# Side-chain substitutions in a nanobody modelled against SepF

The nanobody covered one face of a helix and the adjoining strands of SepF, a cell division protein from Actinomycetes. This surface combined a nonpolar patch with charged side chains at its edges. All structures were computed, and each outcome reflects a predicted interface score rather than a measured affinity.

Target sequence: MVKTLHPQNYADVYHVGDYFRQGNSVLMDLSALPNAEARQLVDFAAGMVVARDGSMERVASKVFLLTHPKEDA

Starting nanobody: QVQLVETGGGLVQPGGSLRLSCTASGFTVSDYLMTWYRQAPGKQRELVAVIPRGASGGNYTDSVRGRFTISRDNTKNMVYLQMNSLKPEDTAVYYCNVVELNSWGQGTQVTVSS

Backbone model:
């Protein structure tokens, strides 16, 4: 499942973490945040995804897709 | 213009060590989250290590934790990946990446073989 989130402040990082831990891919749109907070969420997301063998890619300005490892065919 | 160049790859025996270097131009490495990925033949590219902006340490995927260390040298505008206790399964092309700028290097080959 892909869950789209629009964090309004850094505290919304909790929701990003919860949805990702539930196995969702997360489309994280940071355009509502000041740059300093957006950078903090990017750093949080990177640490979380690497620890869970996932990945993070930028799909548009301030929009990032967090994914879990794909299952082998 | 943003550019990343990886160096330091090579052939090494199991248990050996290598240090990969990523030279950045067009931006300051301390201002960005920096990452290393790797891609083995026939496999998808996998995230290996991350170092948050301003941090002196990073985080790692389970398969390399305790063996690899990501670091940066702000005076040289470089990012490093110190790889110790290398195993044949570490054989891959290693890429330096800046997610926020969607920028990748050309990659450097690491081969771990007796």
């Amino acid at each position: 499942m892909v869950k789209t989130l629009h964090p309004q402040n850094y505290a919304d990082v909790y929701h990003v973490g919860d949805y990702f831990r539930q196995g969702n891919s997360v489309l994280m749109d940071l355009s509502a945040l000041p740059n300093a907070e957006a950078r903090q969420l990017v750093d949080f997301a990177a640490g979380m995804v690497v620890a869970r063998d996932g990945s993070m890619e930028r799909v548009a300005s301030k929009v990032f897709l967090l994914t879990h490892p794909k299952e082998d065919a | 213009q943003v550019q990343l160049v990886e160096t330091g790859g090579g052939l090494v025996q199991p248990g050996g060590s290598l240090r990969l270097s990523c030279t950045a131009s067009g931006f300051t490495v301390s201002d960005y989250l920096m990452t290393w990925y790797r891609q083995a033949p026939g496999k998808q590219r996998e995230l290996v290590a991350v170092i948050p902006r301003g941090a002196s340490g990073g985080n790692y995927t389970d398969s390399v934790r305790g063996r690899f260390t990501i670091s940066r040298d702000n005076t040289k505008n470089m990012v490093y990946l110190q790889m110790n206790s290398l195993k044949p399964e570490d054989t891959a092309v290693y890429y330096c990446n800046v997610v926020e700028l969607n920028s990748w290097g050309q990659g450097t080959q690491v081969t771990v073989s007796s």

Numbering is sequential along each chain. Initially, the binder's CDR1 and CDR2 lay against the target helix, including Arg39, Asp43, Ala46 and Val50, while CDR3 reached target Val42, Met56, Arg58 and Phe64. Each set of substitutions was made in, and compared with, the working design, meaning the best so far.

(1) P52L/R53K/L101S ranked far worse than the start. Binder Pro52 had rested against target Asp43, Arg53 had formed a salt bridge with that aspartate, and Leu101 had only grazed target Arg58. The variant could not be placed reliably. Replacing a rigid proline may have reshaped CDR2, but its effect was not isolated.

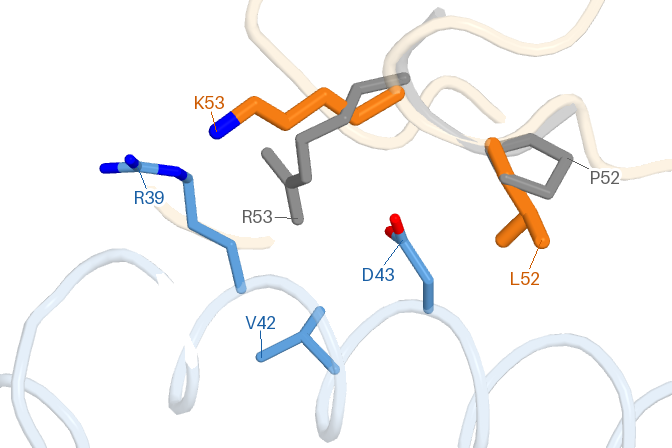
R53K and P52L are laid onto the earlier pose near target Arg39, Val42 and Asp43, with old side chains gray, new ones orange and target residues blue. Only one of the repeated predictions is pictured each time, with dashes for its possible hydrogen bonds; the description keeps to bonds found in a majority of the models.

(2) T28S/V50I/E100W was predicted to be advantageous and became the working design. In CDR3, Glu100 had touched target Val42 and Phe64. Trp100 also reached Asn35, Ala38, Arg39 and Lys62, and kept the backbone hydrogen bond to Arg58. Binder Ile50 retained target Val50 but lost Ala46, and position 28 made no steady contact before or after. CDR1 gained contacts with target Arg39 and Asp43, while binder Arg53 stopped packing against Arg39. The broad indole ring covering nonpolar surface was a plausible, though unisolated, source of the gain.

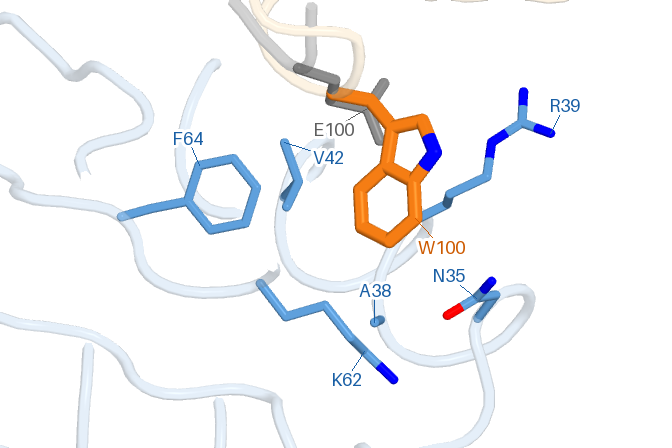
E100W is shown among target Asn35, Ala38, Arg39, Val42, Lys62 and Phe64.

(3) V99G/L101R/N102Y was computed to be strongly unfavorable. Binder Val99 had sat against target Val42, Met56 and Phe64, and Asn102 against Arg58. No dependable pose emerged. Glycine removed the side chain from a hydrophobic cluster, and binder Arg101 may have added repulsion near target Arg58.

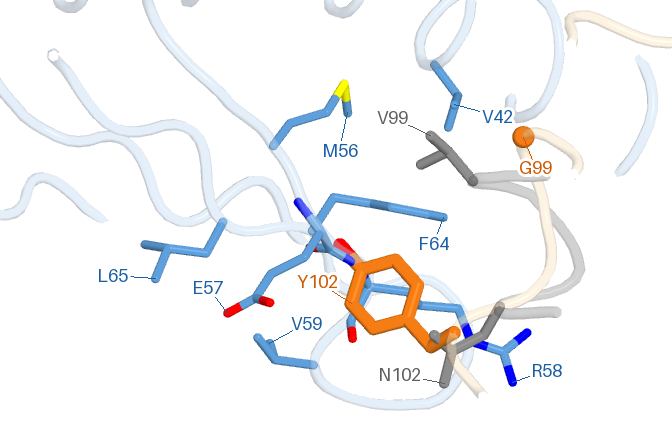
V99G and N102Y are overlaid on the earlier pose beside target Val42, Met56, Arg58 and Phe64.

(4) I50L/L101F was far inferior by the score. Binder Leu50 added target Ala46 to the existing Val50 contact, and Phe101, like leucine, barely reached target Arg58. Elsewhere, binder Leu47 lost its packing and backbone hydrogen bond with target Ser55, and Val99 lost target Val42. These losses suggested a shifted fit, but the local contacts did not explain so large a drop.

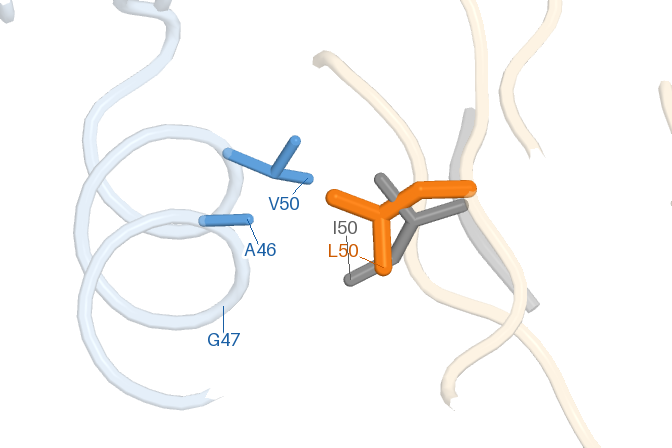
I50L is shown against target Ala46, Gly47 and Val50.

(5) L33F/V99G/N102E was predicted to be severely damaging. Leu33 in CDR1 had lain against target Asp43 and Ala46, and the variant's position was uncertain. A larger ring may have crowded the helix, while Gly99 again removed hydrophobic packing. Any attraction between binder Glu102 and target Arg58 was not enough to compensate.

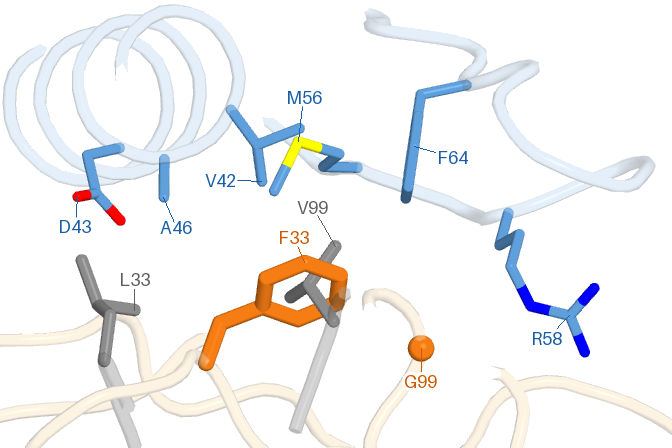
L33F and V99G are shown with target Val42, Asp43, Ala46, Met56 and Phe64.

(6) D31Q/N102S ranked better and was carried forward. Binder Gln31 kept the backbone hydrogen bond to target Arg39, and Ser102 still packed against target Arg58. New contacts appeared nearby: binder Tyr37 met target Glu57, and Leu101 formed a backbone hydrogen bond to Arg58. The smaller serine may have let CDR3 settle against the strand, although Gln31 could also have contributed.

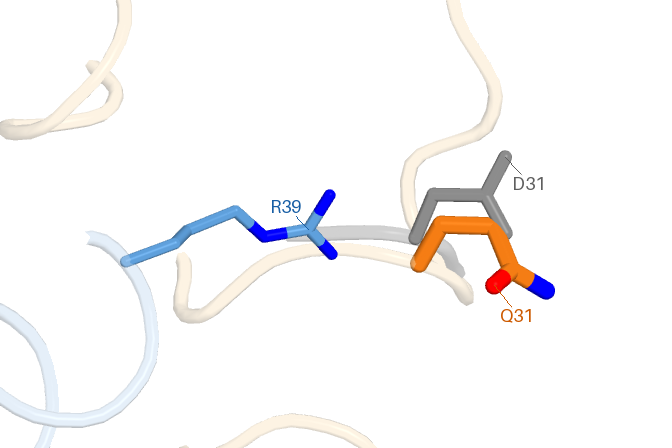
D31Q is shown beside target Arg39.

(7) Y32L/S102P ranked much worse. Binder Tyr32 had packed against target Arg39, and Ser102 against target Arg58. The modelling gave no convincing arrangement. Leucine lacks the aromatic face that suits an arginine neighbor, and proline could have distorted the CDR3 backbone beside its hydrogen bonds.

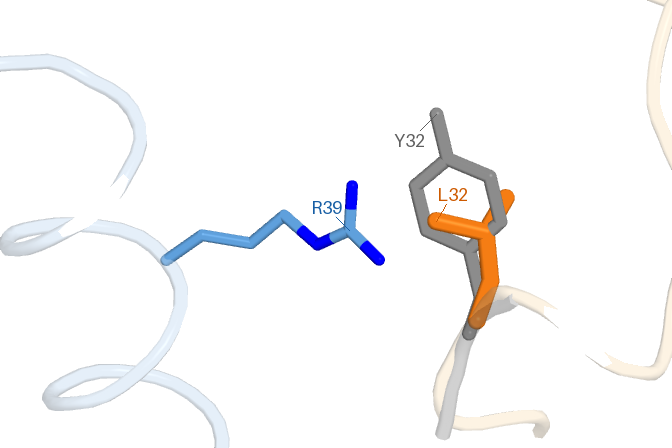
Y32L is laid onto the earlier pose next to target Arg39.

(8) L33M/W100T/S102Q was computed to be highly unfavorable, with no reliable pose. Threonine was too small to span the target surface from Asn35 to Phe64 as binder Trp100 had. Longer side chains at 33 and 102 may also have disturbed packing on the helix and on target Arg58.

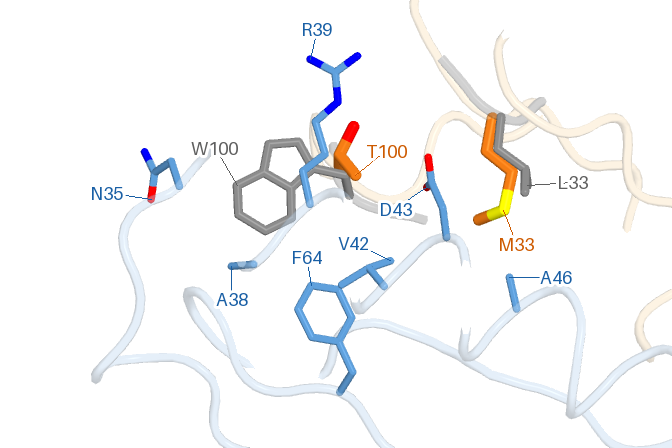
W100T and L33M are overlaid on the earlier pose near target Arg39, Val42, Asp43, Ala46 and Phe64.

(9) For Q31R/Y32S/S102T, the predicted effect was very damaging. Binder Gln31 and Tyr32 had both engaged target Arg39, and the variant could not be positioned with confidence. It put a positive charge near that arginine and removed the ring beside it. Either could have mattered, as could threonine's branching near target Arg58.

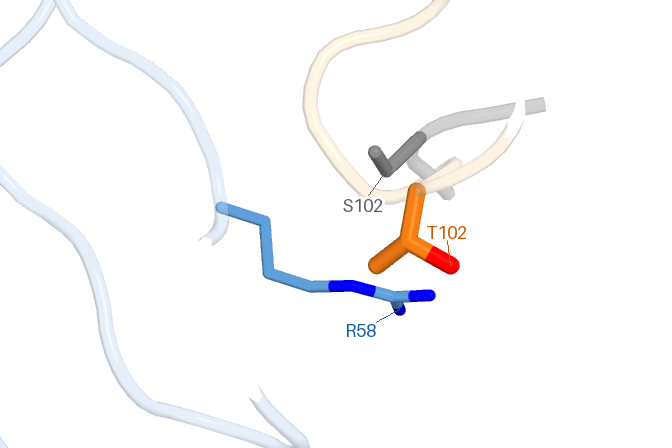
S102T is laid onto the earlier pose beside target Arg58.

(10) W100Q/S102N was markedly inferior by the score and yielded no trustworthy pose. Binder Asn102 had already packed against target Arg58 in design 2, so the likelier cause was exchanging tryptophan's broad contact around target Val42 and Phe64 for a narrower, polar side chain.

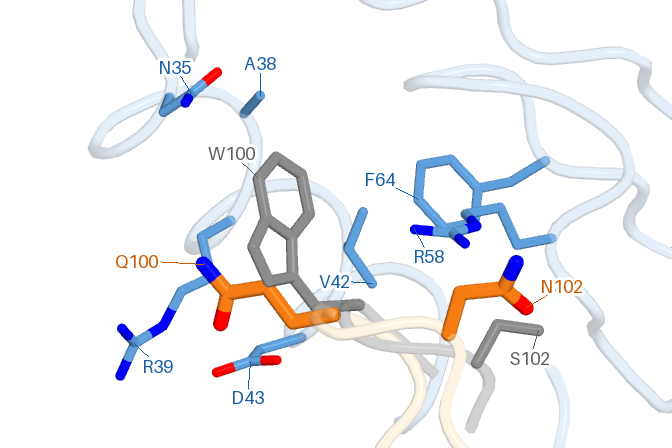
W100Q and S102N are overlaid on the earlier pose with target Arg39, Val42, Arg58 and Phe64.

(11) S56R/V99P/W100E ranked far worse, and its placement was unresolved. Binder Ser56 had made no steady contact. Glu100 had been accommodated in the start, but covered less of the target than tryptophan. Proline at 99 may additionally have bent CDR3 away from target Val42, Met56 and Phe64.

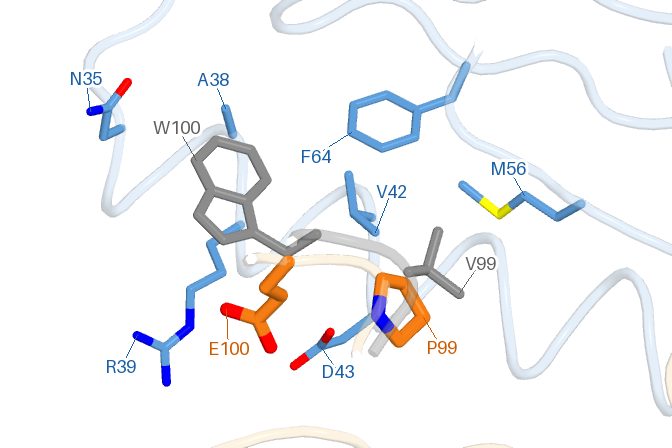
W100E and V99P are laid onto the earlier pose near target Arg39, Val42, Met56 and Phe64.

(12) R53Y/N59L/V99N was predicted to be strongly damaging. In the working design, binder Arg53 lay near the like-charged target Arg39, and Asn59 only brushed target Val50. No confident arrangement was found. With so little to lose at those positions, the polar Asn99 facing the target's hydrophobic cluster was a plausible cause.

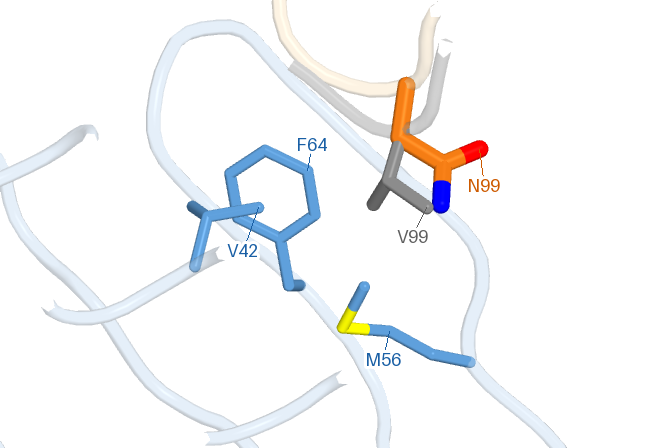
V99N is shown with target Val42, Met56 and Phe64.

(13) An all-aromatic set, Y32F/L33F/W100Y, was computed to be very unfavorable. The variant had no dependable pose. It removed a hydroxyl near target Arg39, added bulk against Asp43 and Ala46, and shrank the ring over Val42 and Phe64. Keeping position 100 aromatic was not sufficient in this combination.

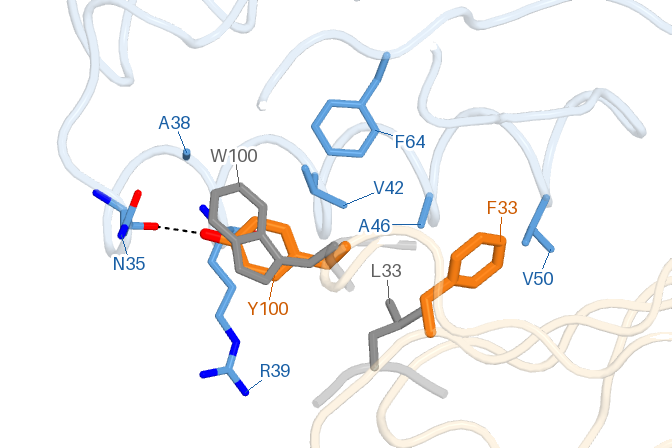
W100Y and L33F are shown among target Arg39, Val42, Ala46 and Phe64.

(14) Y32F/N59V/S102T ranked much worse and could not be placed reliably. Binder Phe32 retained a ring for target Arg39, Asn59 had scarcely touched target Val50, and Thr102 added only a methyl group near target Arg58. The earlier contacts offered no clear explanation.

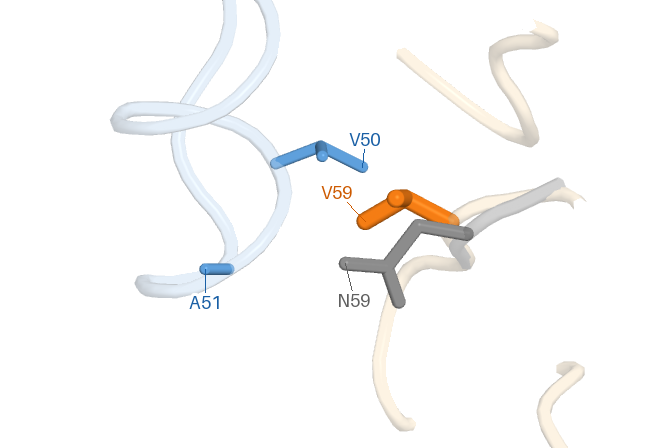
N59V is overlaid on the earlier pose beside target Val50 and Ala51.

(15) By the score, Y32F/L33E/L101T was greatly inferior, with an uncertain pose. Binder Glu33 put a negative charge where leucine had packed against target Asp43 and Ala46, a likely mismatch. Losing the Tyr32 hydroxyl, or disturbing the backbone bond from binder 101 to target Arg58, may have added to it.

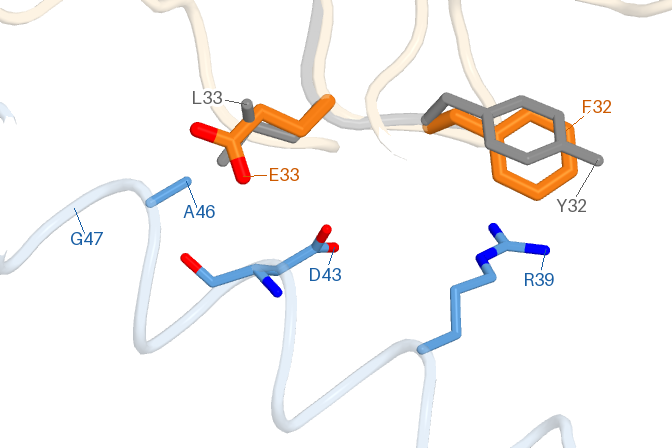
L33E and Y32F are laid onto the earlier pose near target Arg39, Asp43 and Ala46.

(16) I50L/R53K/V99I was computed to be favorable and became the working design. Binder Ile99 kept target Val42, Met56 and Phe64, and its extra carbon may have filled that site better. Leu50 reached target Ala46 as well as Val50, while Lys53 remained near the like-charged target Arg39. No substitution could be credited alone. Because I50L and R53K were accommodated here, the drops in designs 4 and 1 more likely reflected their accompanying substitutions or the different background.

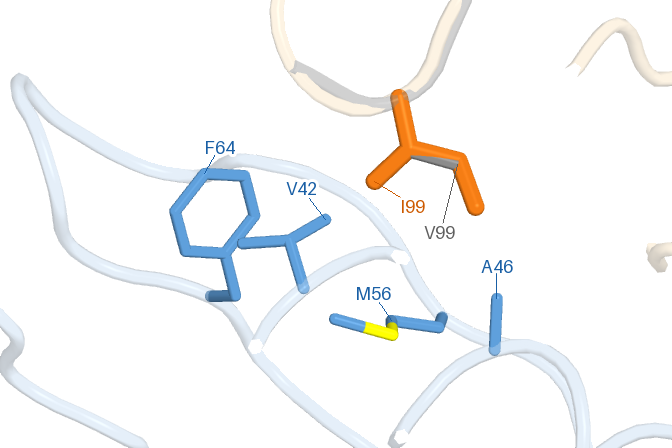
V99I is shown against target Val42, Ala46, Met56 and Phe64.

(17) Y32F/L50Y/W100V was predicted to be severely damaging, and no credible pose was obtained. Valine could not match the reach of binder Trp100, and tyrosine may have been too large where Leu50 had met target Ala46 and Val50. Y32F had appeared only in combinations, so its own effect near target Arg39 remained unknown.

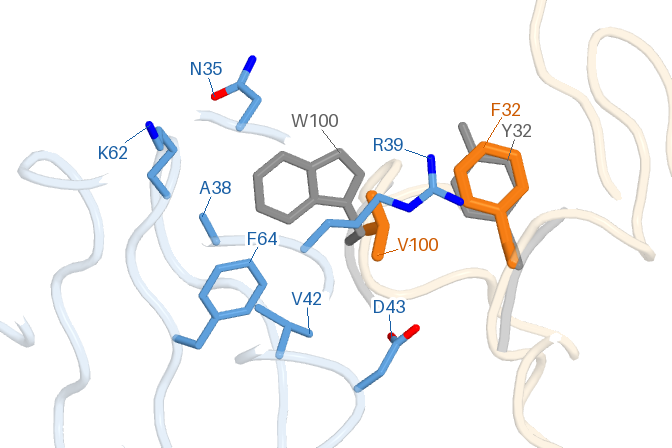
W100V and Y32F are overlaid on the earlier pose with target Arg39, Val42, Lys62 and Phe64.

(18) L33I/L50I/S102G ranked worse. Binder Ile33 kept target Asp43 but lost Ala46, whereas Ile50 preserved both of leucine's contacts. Gly102 barely met target Arg58, and binder Tyr37 lost target Glu57. Thinner packing on both helix and strand probably accounted for the decline.

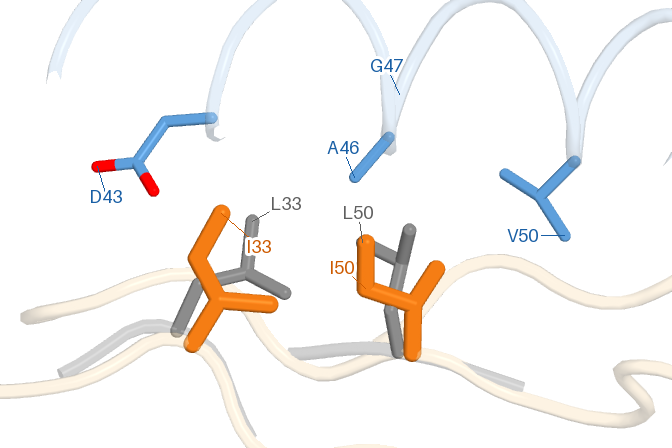
L50I and L33I are shown along target Asp43, Ala46, Gly47 and Val50.

(19) L33G/W100D was computed to be strongly unfavorable and lacked a reliable pose. Glycine removed the side chain that had met target Asp43 and Ala46, and a short carboxylate replaced the indole over target Val42 and Phe64. Both changes probably left nonpolar surface uncovered.

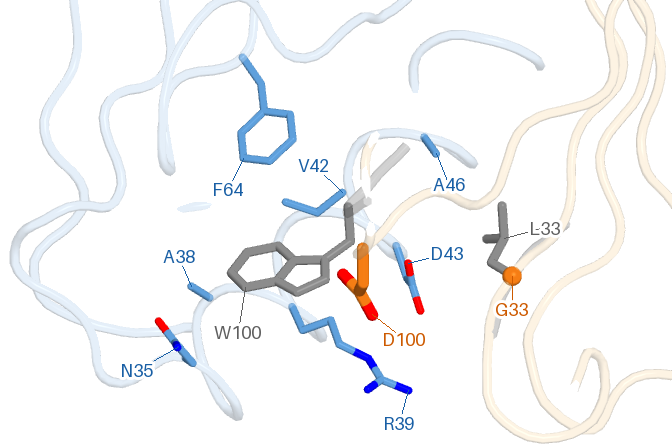
W100D and L33G are laid onto the earlier pose near target Arg39, Val42, Asp43, Ala46 and Phe64.

Design 16 was the best overall. It carried T28S/D31Q/V50L/R53K/V99I/E100W/N102S, ranked far better than the start and had a confidently predicted interface.

Final nanobody: QVQLVETGGGLVQPGGSLRLSCTASGFSVSQYLMTWYRQAPGKQRELVALIPKGASGGNYTDSVRGRFTISRDNTKNMVYLQMNSLKPEDTAVYYCNVIWLSSWGQGTQVTVSS

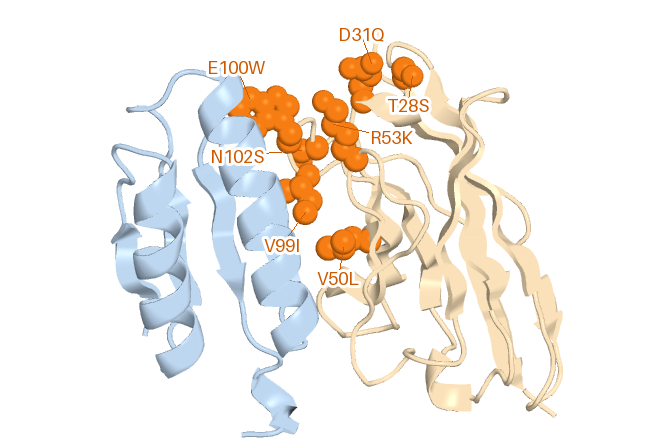
The final complex is shown with the target pale blue, the binder pale orange and side chains that differ from the start as orange spheres.

The predictions favored hydrophobic CDR3 side chains on the patch around target Val42, Met56 and Phe64: isoleucine or valine at binder 99, and tryptophan at 100 reaching across to target Asn35 and Lys62. Along the helix, they favored Tyr32 against target Arg39, Leu33 against Asp43 and Ala46, and leucine or isoleucine at 50 against target Val50. At the strand, the favored arrangement had backbone hydrogen bonds from binder 100 and 101 to target Arg58, with a small serine at 102. Unchanged framework residues completed the interface, with Tyr37, Arg45, Leu47 and Trp104 along target Ser55 to Glu57, and Thr61 and Asp62 at target Asp53.

The predictions argued against glycine, proline or asparagine at binder 99, smaller side chains at 100, and replacing Tyr32, Leu33 or Leu101. Every design combined substitutions, so these preferences are inferences about modelled binding.